A phenylalanine on one of the target's helices offers a broad, oily surface at this site, with isoleucines nearby and charged residues around the rim. The target is a response regulator from Thalassospira marina, and the binder is an 80-residue helical minibinder. All structures and binding outcomes here were computed, not measured.

Target sequence: MASATVSGMAGKVLLVEDDMLVGKTVSSGLKAAGFEVTMAYNGLQAVKEFKLRRPDVIIMDVIMPDRGGIETIGDIRMIDATIPIIAVSGGGRTQNMEFLEIAKRCGATEILPKPFQLRALVALIRTVLTS

Starting binder: SNWVETLTEMLDEIEELEKRIKNGIYEGVKEEAEKLLKKAEKFEKEVLEKGSPEDEEGRLVRSITRVIMMRVRPILEKLQ

Folding the sequences together gives this model.
Amino acid sequence: MASATVSGMAGKVLLVEDDMLVGKTVSSGLKAAGFEVTMAYNGLQAVKEFKLRRPDVIIMDVIMPDRGGIETIGDIRMIDATIPIIAVSGGGRTQNMEFLEIAKRCGATEILPKPFQLRALVALIRTVLTS
Amino acid sequence: SNWVETLTEMLDEIEELEKRIKNGIYEGVKEEAEKLLKKAEKFEKEVLEKGSPEDEEGRLVRSITRVIMMRVRPILEKLQ
Repeated sequence: MASATVSGMAGKVLLVEDDMLVGKTVSSGLKAAGFEVTMAYNGLQAVKEFKLRRPDVIIMDVIMPDRGGIETIGDIRMIDATIPIIAVSGGGRTQNMEFLEIAKRCGATEILPKPFQLRALVALIRTVLTS
Repeated sequence: SNWVETLTEMLDEIEELEKRIKNGIYEGVKEEAEKLLKKAEKFEKEVLEKGSPEDEEGRLVRSITRVIMMRVRPILEKLQ
């Protein structure tokens, strides 16, 4: 079915989120919006999935246990300088705009503060995919 | 604390070094990169010593510092 594989603006998303319930909720919404979604639950898995099948965009929660999202952005930038990465803020003090701006300087393409609506995430993905 | 200030300074330093290399300007870059790496390594240890495992800010600061170190090391390798 050629039309299914050429459904146009659909992109492949790597969603990196350590909370399984949050990840499944966001993933379901992205799939309903027409995206193909691969999930990773930590930074090491994210890099493995990236190398196995390069996505069109990465959604990276910057606060994760062990290897954090910022460090994972750095890992990916060592192997791909251009893939769009949307950094999603974590809870607590990391919602501080200063840390979000630092995430951009560490290699994020765009920043999406929590809390966010799925429609805002979808719109931002479409923006970075058409840039 | 002024962890953000220290991180910002180190990011300014690595971005300037990367810009000089991109423009083909290598004078002094190795020495400055070595100093920056030592500064980053020392800072990461200081943050680890002051933080707890559950301290999200400390973990984020250490992660950012490691990204800076990841960017410095290729410069040093290139200039050997």

The binder's helix 1 lay along the target's Glu98, Phe99, Ile102 and Arg105, while its helix 3 ran from the target's Ile63 past Ile70 and Glu71 to Cys106. Each trial made two swaps in the parent, the best design up to that point. Swaps are always in the binder, and residues named like Phe99 are the target's unless I say otherwise.

Trial 1 made V4F in helix 1, where valine touched Glu98 and Phe99, and R66Y in helix 3, where arginine formed a salt bridge with Glu71. With these swaps, predicted binding weakened. The phenylalanine met Phe99 and Ile102, and the tyrosine hydrogen-bonded to Arg67 and Asp75, perhaps a poor trade for the charge pair.

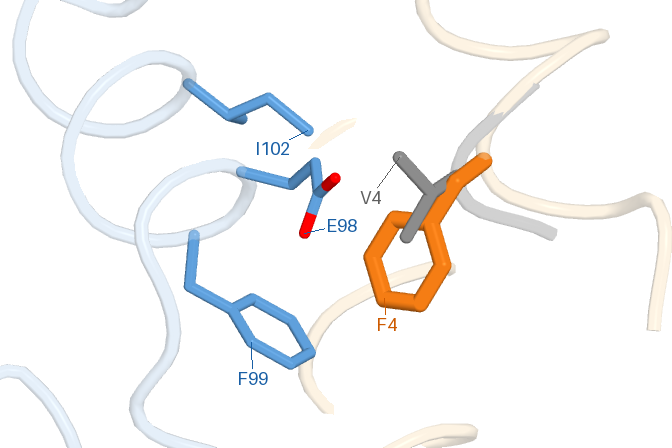
V4F near the target's Glu98, Phe99 and Ile102, with the old side chain gray, the new one orange and target residues blue. In every panel, a dashed line is a polar contact in that particular model; some don't hold up in repeat predictions, and the text doesn't count them.

Trial 2 combined L11W, replacing a leucine against Ile102 and Arg105, with S63Y, replacing a serine against Glu71. As a result, expected affinity fell steeply. No reliable bound arrangement emerged, so crowding by the big rings is only a guess.

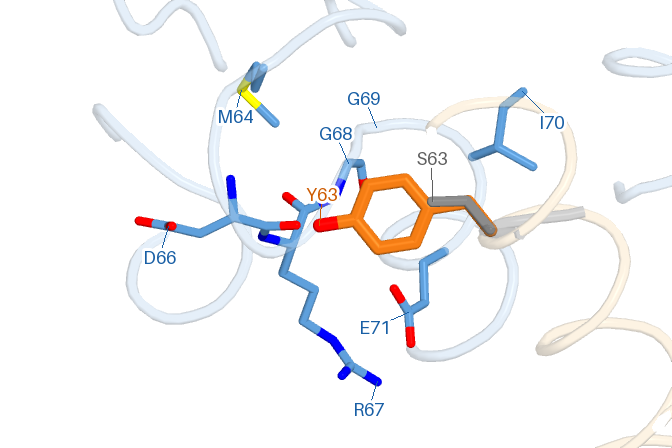
S63Y overlaid on the parent's pose, near the target's Asp66, Ile70 and Glu71.

Trial 3 tried M70H and R71W in helix 3. The methionine had rested on Glu71 and Gly74, and the arginine had hydrogen-bonded to the Arg105 backbone. Taken together, the swaps appeared to strongly disfavor binding in the model. Histidine only grazed Met78, and tryptophan touched Cys106 without the hydrogen bond. Rigid rings may lack the reach of the flexible originals.

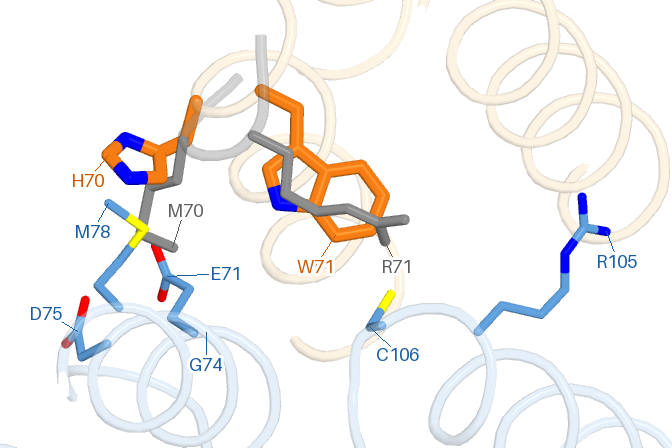
M70H and R71W with the target's Glu71, Gly74, Met78, Arg105 and Cys106.

Trial 4 put V4R at the contact with Glu98 and Phe99, and S63D beside Glu71. With this pair, predicted binding held about steady, and the parent stayed. Arginine gained a salt bridge to Glu98, while aspartate touched Ile70 but brought like charge close to Glu71. The effects may have cancelled.

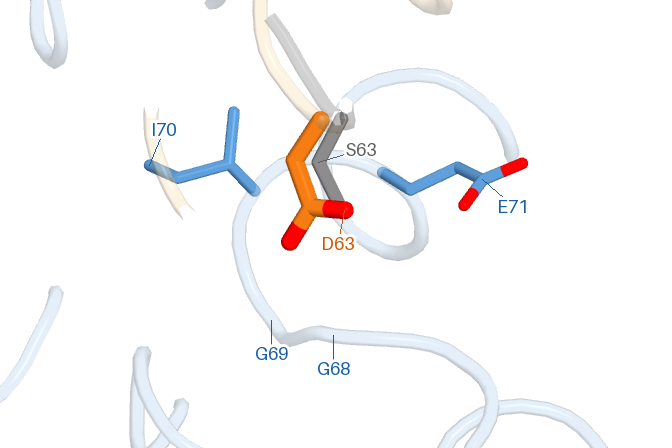
S63D beside the target's Ile70 and Glu71.

Trial 5 made T8Y, whose threonine only brushed Ile102 and Arg105, and L11D, whose leucine sat firmly on both. As a result, computed affinity dropped sharply. The model could not place the binder with confidence. Putting a charge against Ile102 is one plausible cost, though the tyrosine could also be responsible.

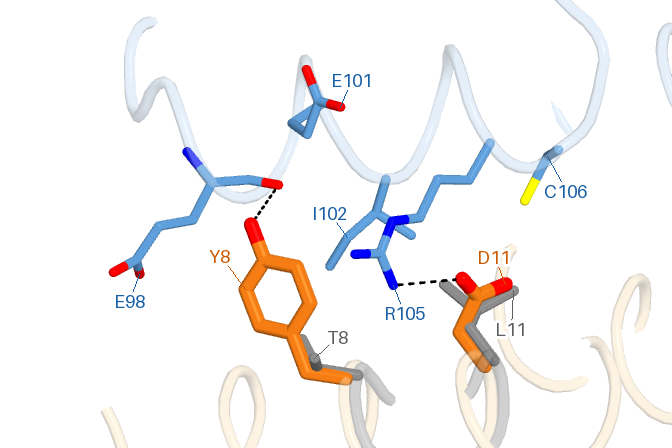
T8Y and L11D near the target's Ile102 and Arg105.

Trial 6 changed the middle of helix 3 with I64V and V67N. The isoleucine had touched Phe99, Ile102 and Cys106, and the valine Ile70 and Cys106. Taken as a pair, they appeared to favor binding in the prediction, and this became the parent. The smaller residue at 64 met Ile70, Phe99 and Ile102, and the asparagine hydrogen-bonded to the backbones of Ile70 and Cys106. The binder's Ser63 also gained backbone hydrogen bonds to Ile70 and Glu71. An amide can both donate and accept such bonds, which probably suits this spot, but neither swap was tested alone.

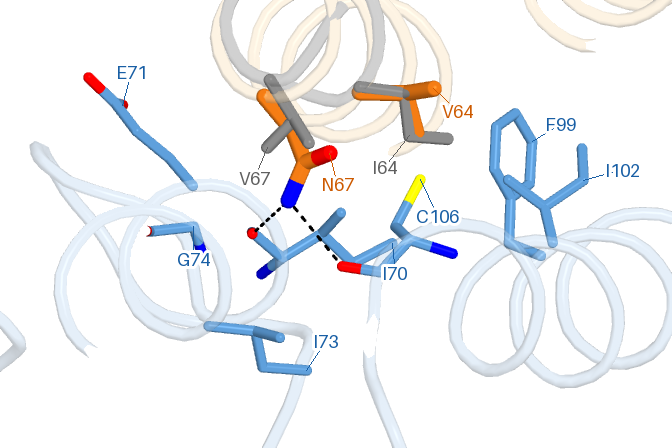
V67N and I64V among the target's Ile70, Phe99, Ile102 and Cys106.

Trial 7 replaced two glutamates, through E15S at a salt bridge with Arg105 and E57K at a contact with Phe99. With these swaps, modelled binding weakened greatly. Neither new residue kept a stable contact, and the binder's Val4 and Val61 came off Phe99. Losing a charge pair along with that packing likely explains it.

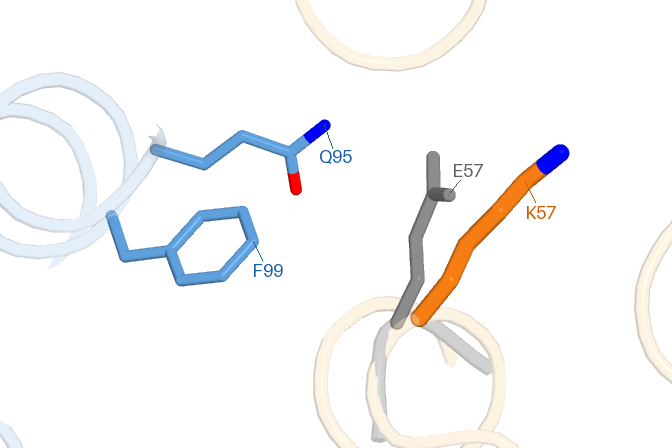
E57K near the target's Gln95 and Phe99.

Trial 8 made E57D at the Phe99 contact and M70D where methionine lay over Glu71, Gly74 and Asp75. As a result, predicted affinity decreased. The shorter acid at 57 no longer held Phe99. The one at 70 paired with Arg67 but sat close to Glu71 and Asp75, which presumably repelled it.

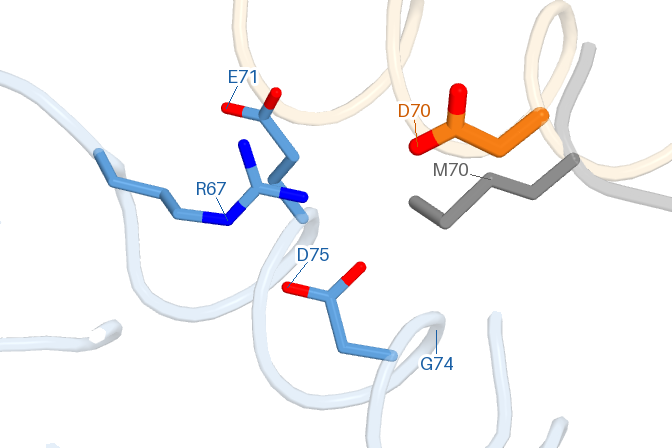
M70D with the target's Arg67, Glu71, Gly74 and Asp75.

Trial 9 brought in D12K, where aspartate paired with Arg105, and S63R, where serine bonded to the Ile70 and Glu71 backbones. Taken together, they appeared to heavily disfavor computed binding. Lysine put positive charge beside Arg105, while the new arginine bonded instead to the backbone from Met64 to Asp66. Contacts with Ile63 and Phe99 were lost elsewhere, suggesting a shifted fit as well as repulsion.

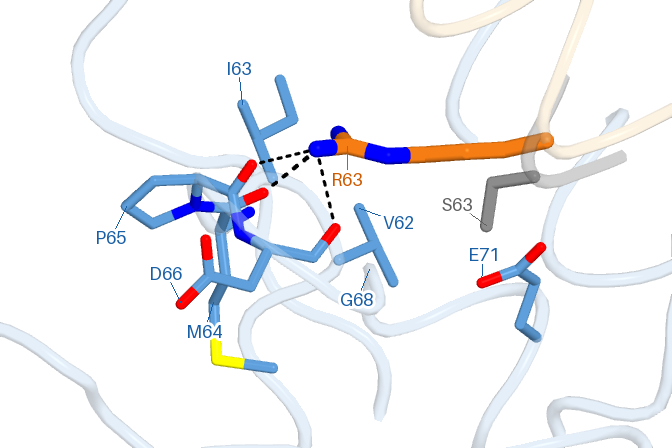
S63R beside the target's Met64, Pro65, Asp66 and Glu71.

Trial 10 tried E57L against Phe99 and M70E over Glu71, Gly74 and Asp75. With both in place, expected binding weakened. Leucine kept the Phe99 contact, but glutamate left methionine's partners and merely skimmed Met78. As in trial 8, an acid seemed ill suited to this acidic patch.

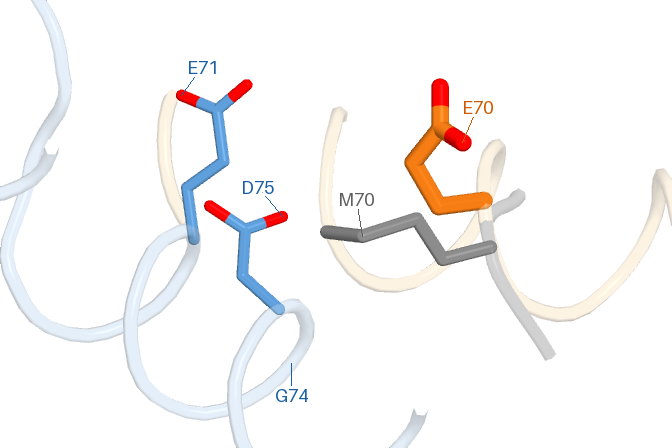
M70E near the target's Glu71, Gly74 and Asp75.

Trial 11 made S63V at the serine's backbone hydrogen bonds and R66H at the Glu71 salt bridge. As a result, modelled affinity decreased sharply. Valine touched Ile70 but has no hydroxyl to bond with, and histidine found no lasting partner. Removing both polar anchors probably loosened helix 3.

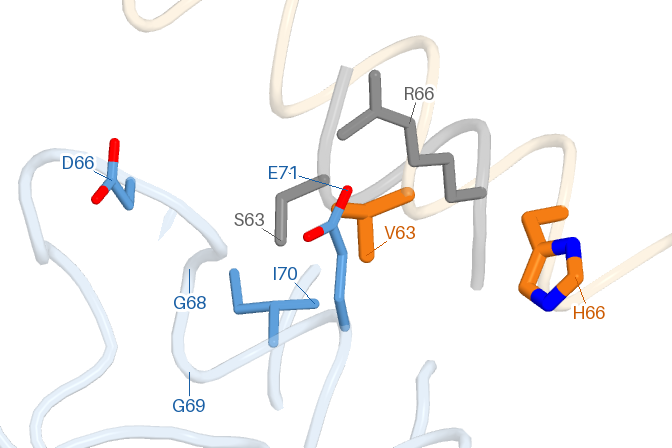
S63V and R66H near the target's Ile70 and Glu71.

Trial 12 replaced two valines, using V4A at Phe99 and V64R amid Ile70, Phe99 and Ile102. Taken as a pair, these appeared very unfavorable for predicted binding. No trustworthy complex was found. A long, charged side chain in that oily hollow is the likelier cause, although alanine also offers less packing.

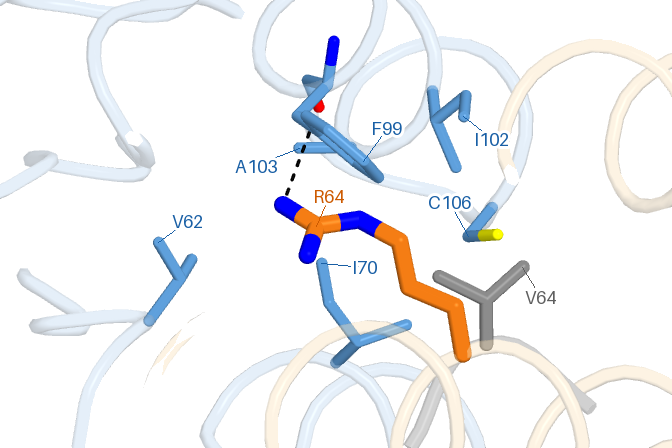
V64R among the target's Ile70, Phe99, Ile102 and Cys106.

Trial 13 replaced two leucines, with L11F against Ile102 and Arg105, and L60A against Val62, Ile63 and Phe99. With these swaps, computed binding weakened substantially. Phenylalanine kept its partners and added Cys106, but alanine held only Phe99, and the binder's Ser63 lost its bond to Ile70. Lost packing at 60 may have contributed, as may extra bulk at 11.

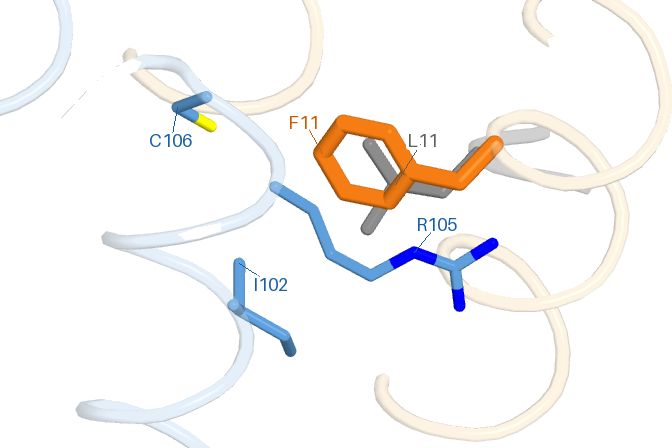
L11F against the target's Ile102, Arg105 and Cys106.

Trial 14 paired E15D, at the Arg105 salt bridge, with L60G, at the contact with Val62, Ile63 and Phe99. As a result, expected affinity decreased. Aspartate preserved the bridge, while glycine scarcely reached Ile63 or Phe99, which points to the missing leucine. The drop was smaller than in trial 13, hinting that L11F had carried a cost there.

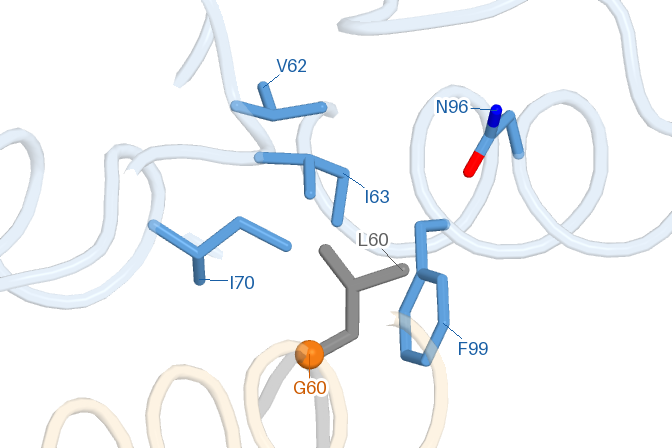
L60G near the target's Val62, Ile63 and Phe99.

Trial 15 made R59Q and P74A in helix 3, where arginine lightly brushed Ile63 and Met64, and proline just grazed Met78. Taken together, they appeared to favor binding in the model, and the variant became the parent. Glutamine stayed marginal, but alanine settled against Met78, as did the binder's Met70, which left Glu71. Proline cannot donate a backbone hydrogen bond, so removing it may have steadied the helix, though the glutamine's share is unknown.

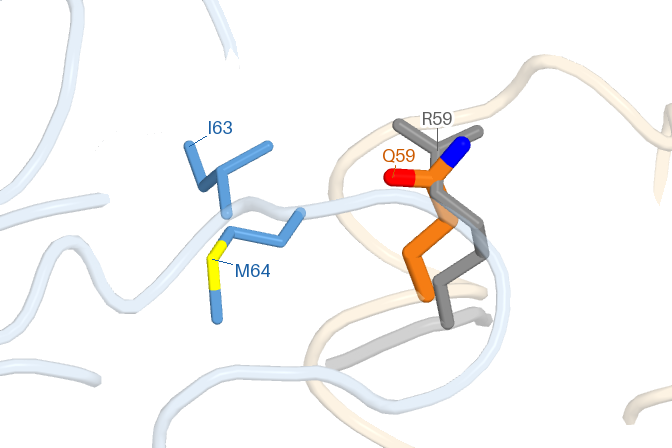
R59Q near the target's Ile63 and Met64.

Trial 16 tried E57V at Phe99 and L60I at Val62, Ile63 and Phe99. With these, predicted binding held roughly steady, so the parent was kept. Both still touched Phe99, and isoleucine retained Ile63 while trading Val62 for Thr94. Similar hydrocarbon bulk apparently served as well at 60.

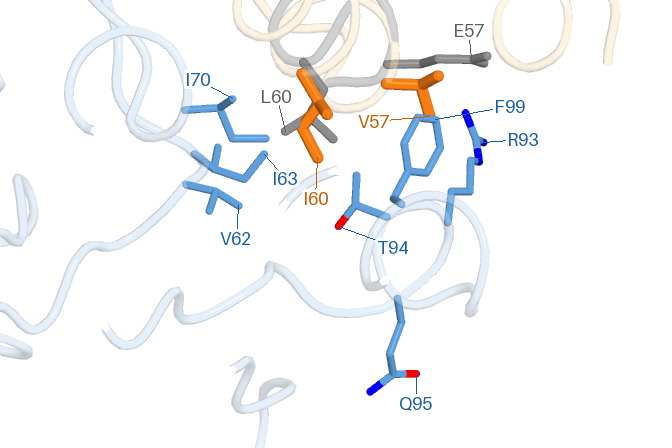
L60I and E57V with the target's Val62, Ile63, Thr94 and Phe99.

Trial 17 combined V64R, where valine now touched Ile70 and Ile102, with N67Y, where asparagine bonded to the Ile70 and Cys106 backbones. As a result, computed affinity fell steeply. As in the earlier V64R variant, there was no dependable placement. Both side chains may be too large here, and tyrosine also gives up the amide.

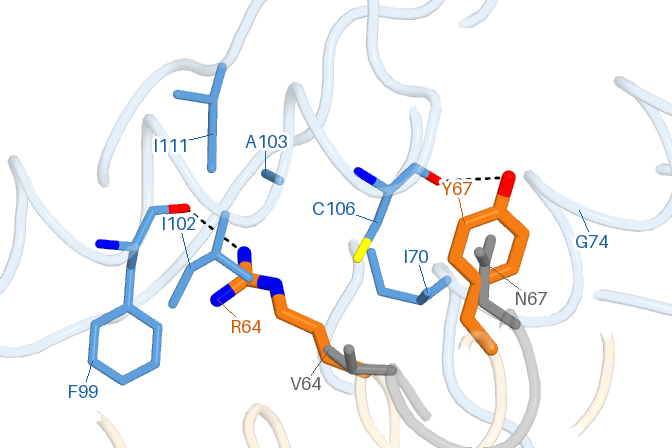
N67Y and V64R among the target's Ile70, Ile102 and Cys106.

Trial 18 made V64L at Ile70 and Ile102, and R71D at the hydrogen bond to the Arg105 backbone. Taken as a pair, they appeared to strongly disfavor modelled binding. Leucine added Phe99, Ala103 and Cys106, but the binder's Leu60 left Ile63, and aspartate only skimmed Met78. The lost arginine bond, as in trial 3, or overfilling at 64 could account for it.

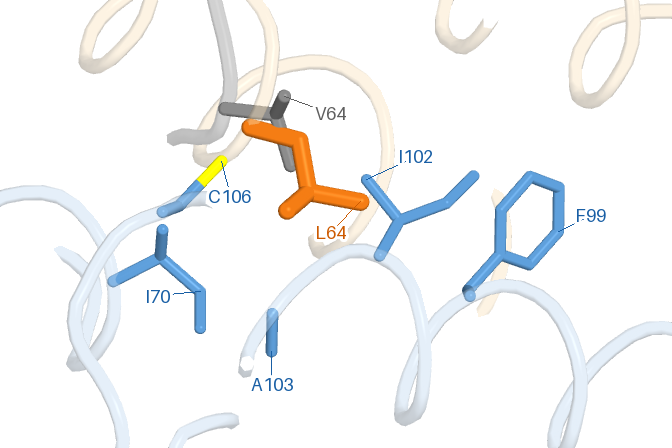
V64L among the target's Ile70, Phe99, Ile102, Ala103 and Cys106.

The best design overall came from trial 15 and carried R59Q, I64V, V67N and P74A. It was predicted to bind far better than the start, with a confidently modelled interface.

Final binder: SNWVETLTEMLDEIEELEKRIKNGIYEGVKEEAEKLLKKAEKFEKEVLEKGSPEDEEGQLVRSVTRNIMMRVRAILEKLQ

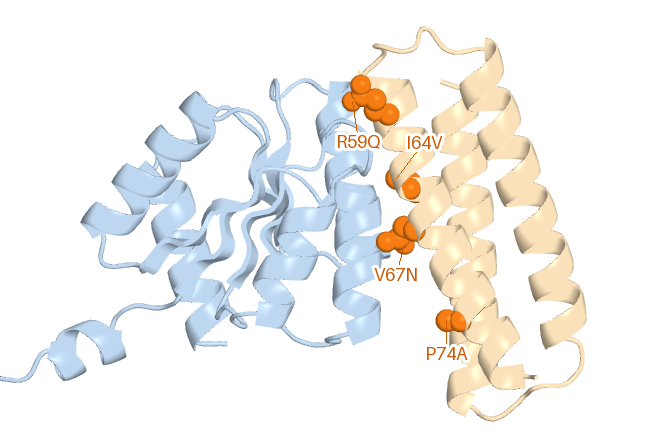
The final complex, with the target pale blue, the binder pale orange and side chains changed from the start as orange spheres.

Bearing in mind that every swap came paired with another, the predictions favor moderate aliphatic side chains over the target's Ile63, Ile70, Phe99 and Ile102. That means leucine at binder position 11, leucine or isoleucine at 60, and valine at 64, with the binder's Val4, Leu7 and Val61 helping to cover Phe99. They favor serine at 63 and asparagine at 67 for bonding to the target's backbone, and methionine at 70 and alanine at 74 against Met78.

Around the rim, they favor acids at binder positions 12 and 15 facing Arg105, arginine at 66 facing Glu71, and arginine at 71 reaching the Arg105 backbone. They argue against charged or aromatic residues at 11, large ones at 63, 64 and 67, trimming 60, a positive charge at 12 and an acid at 70.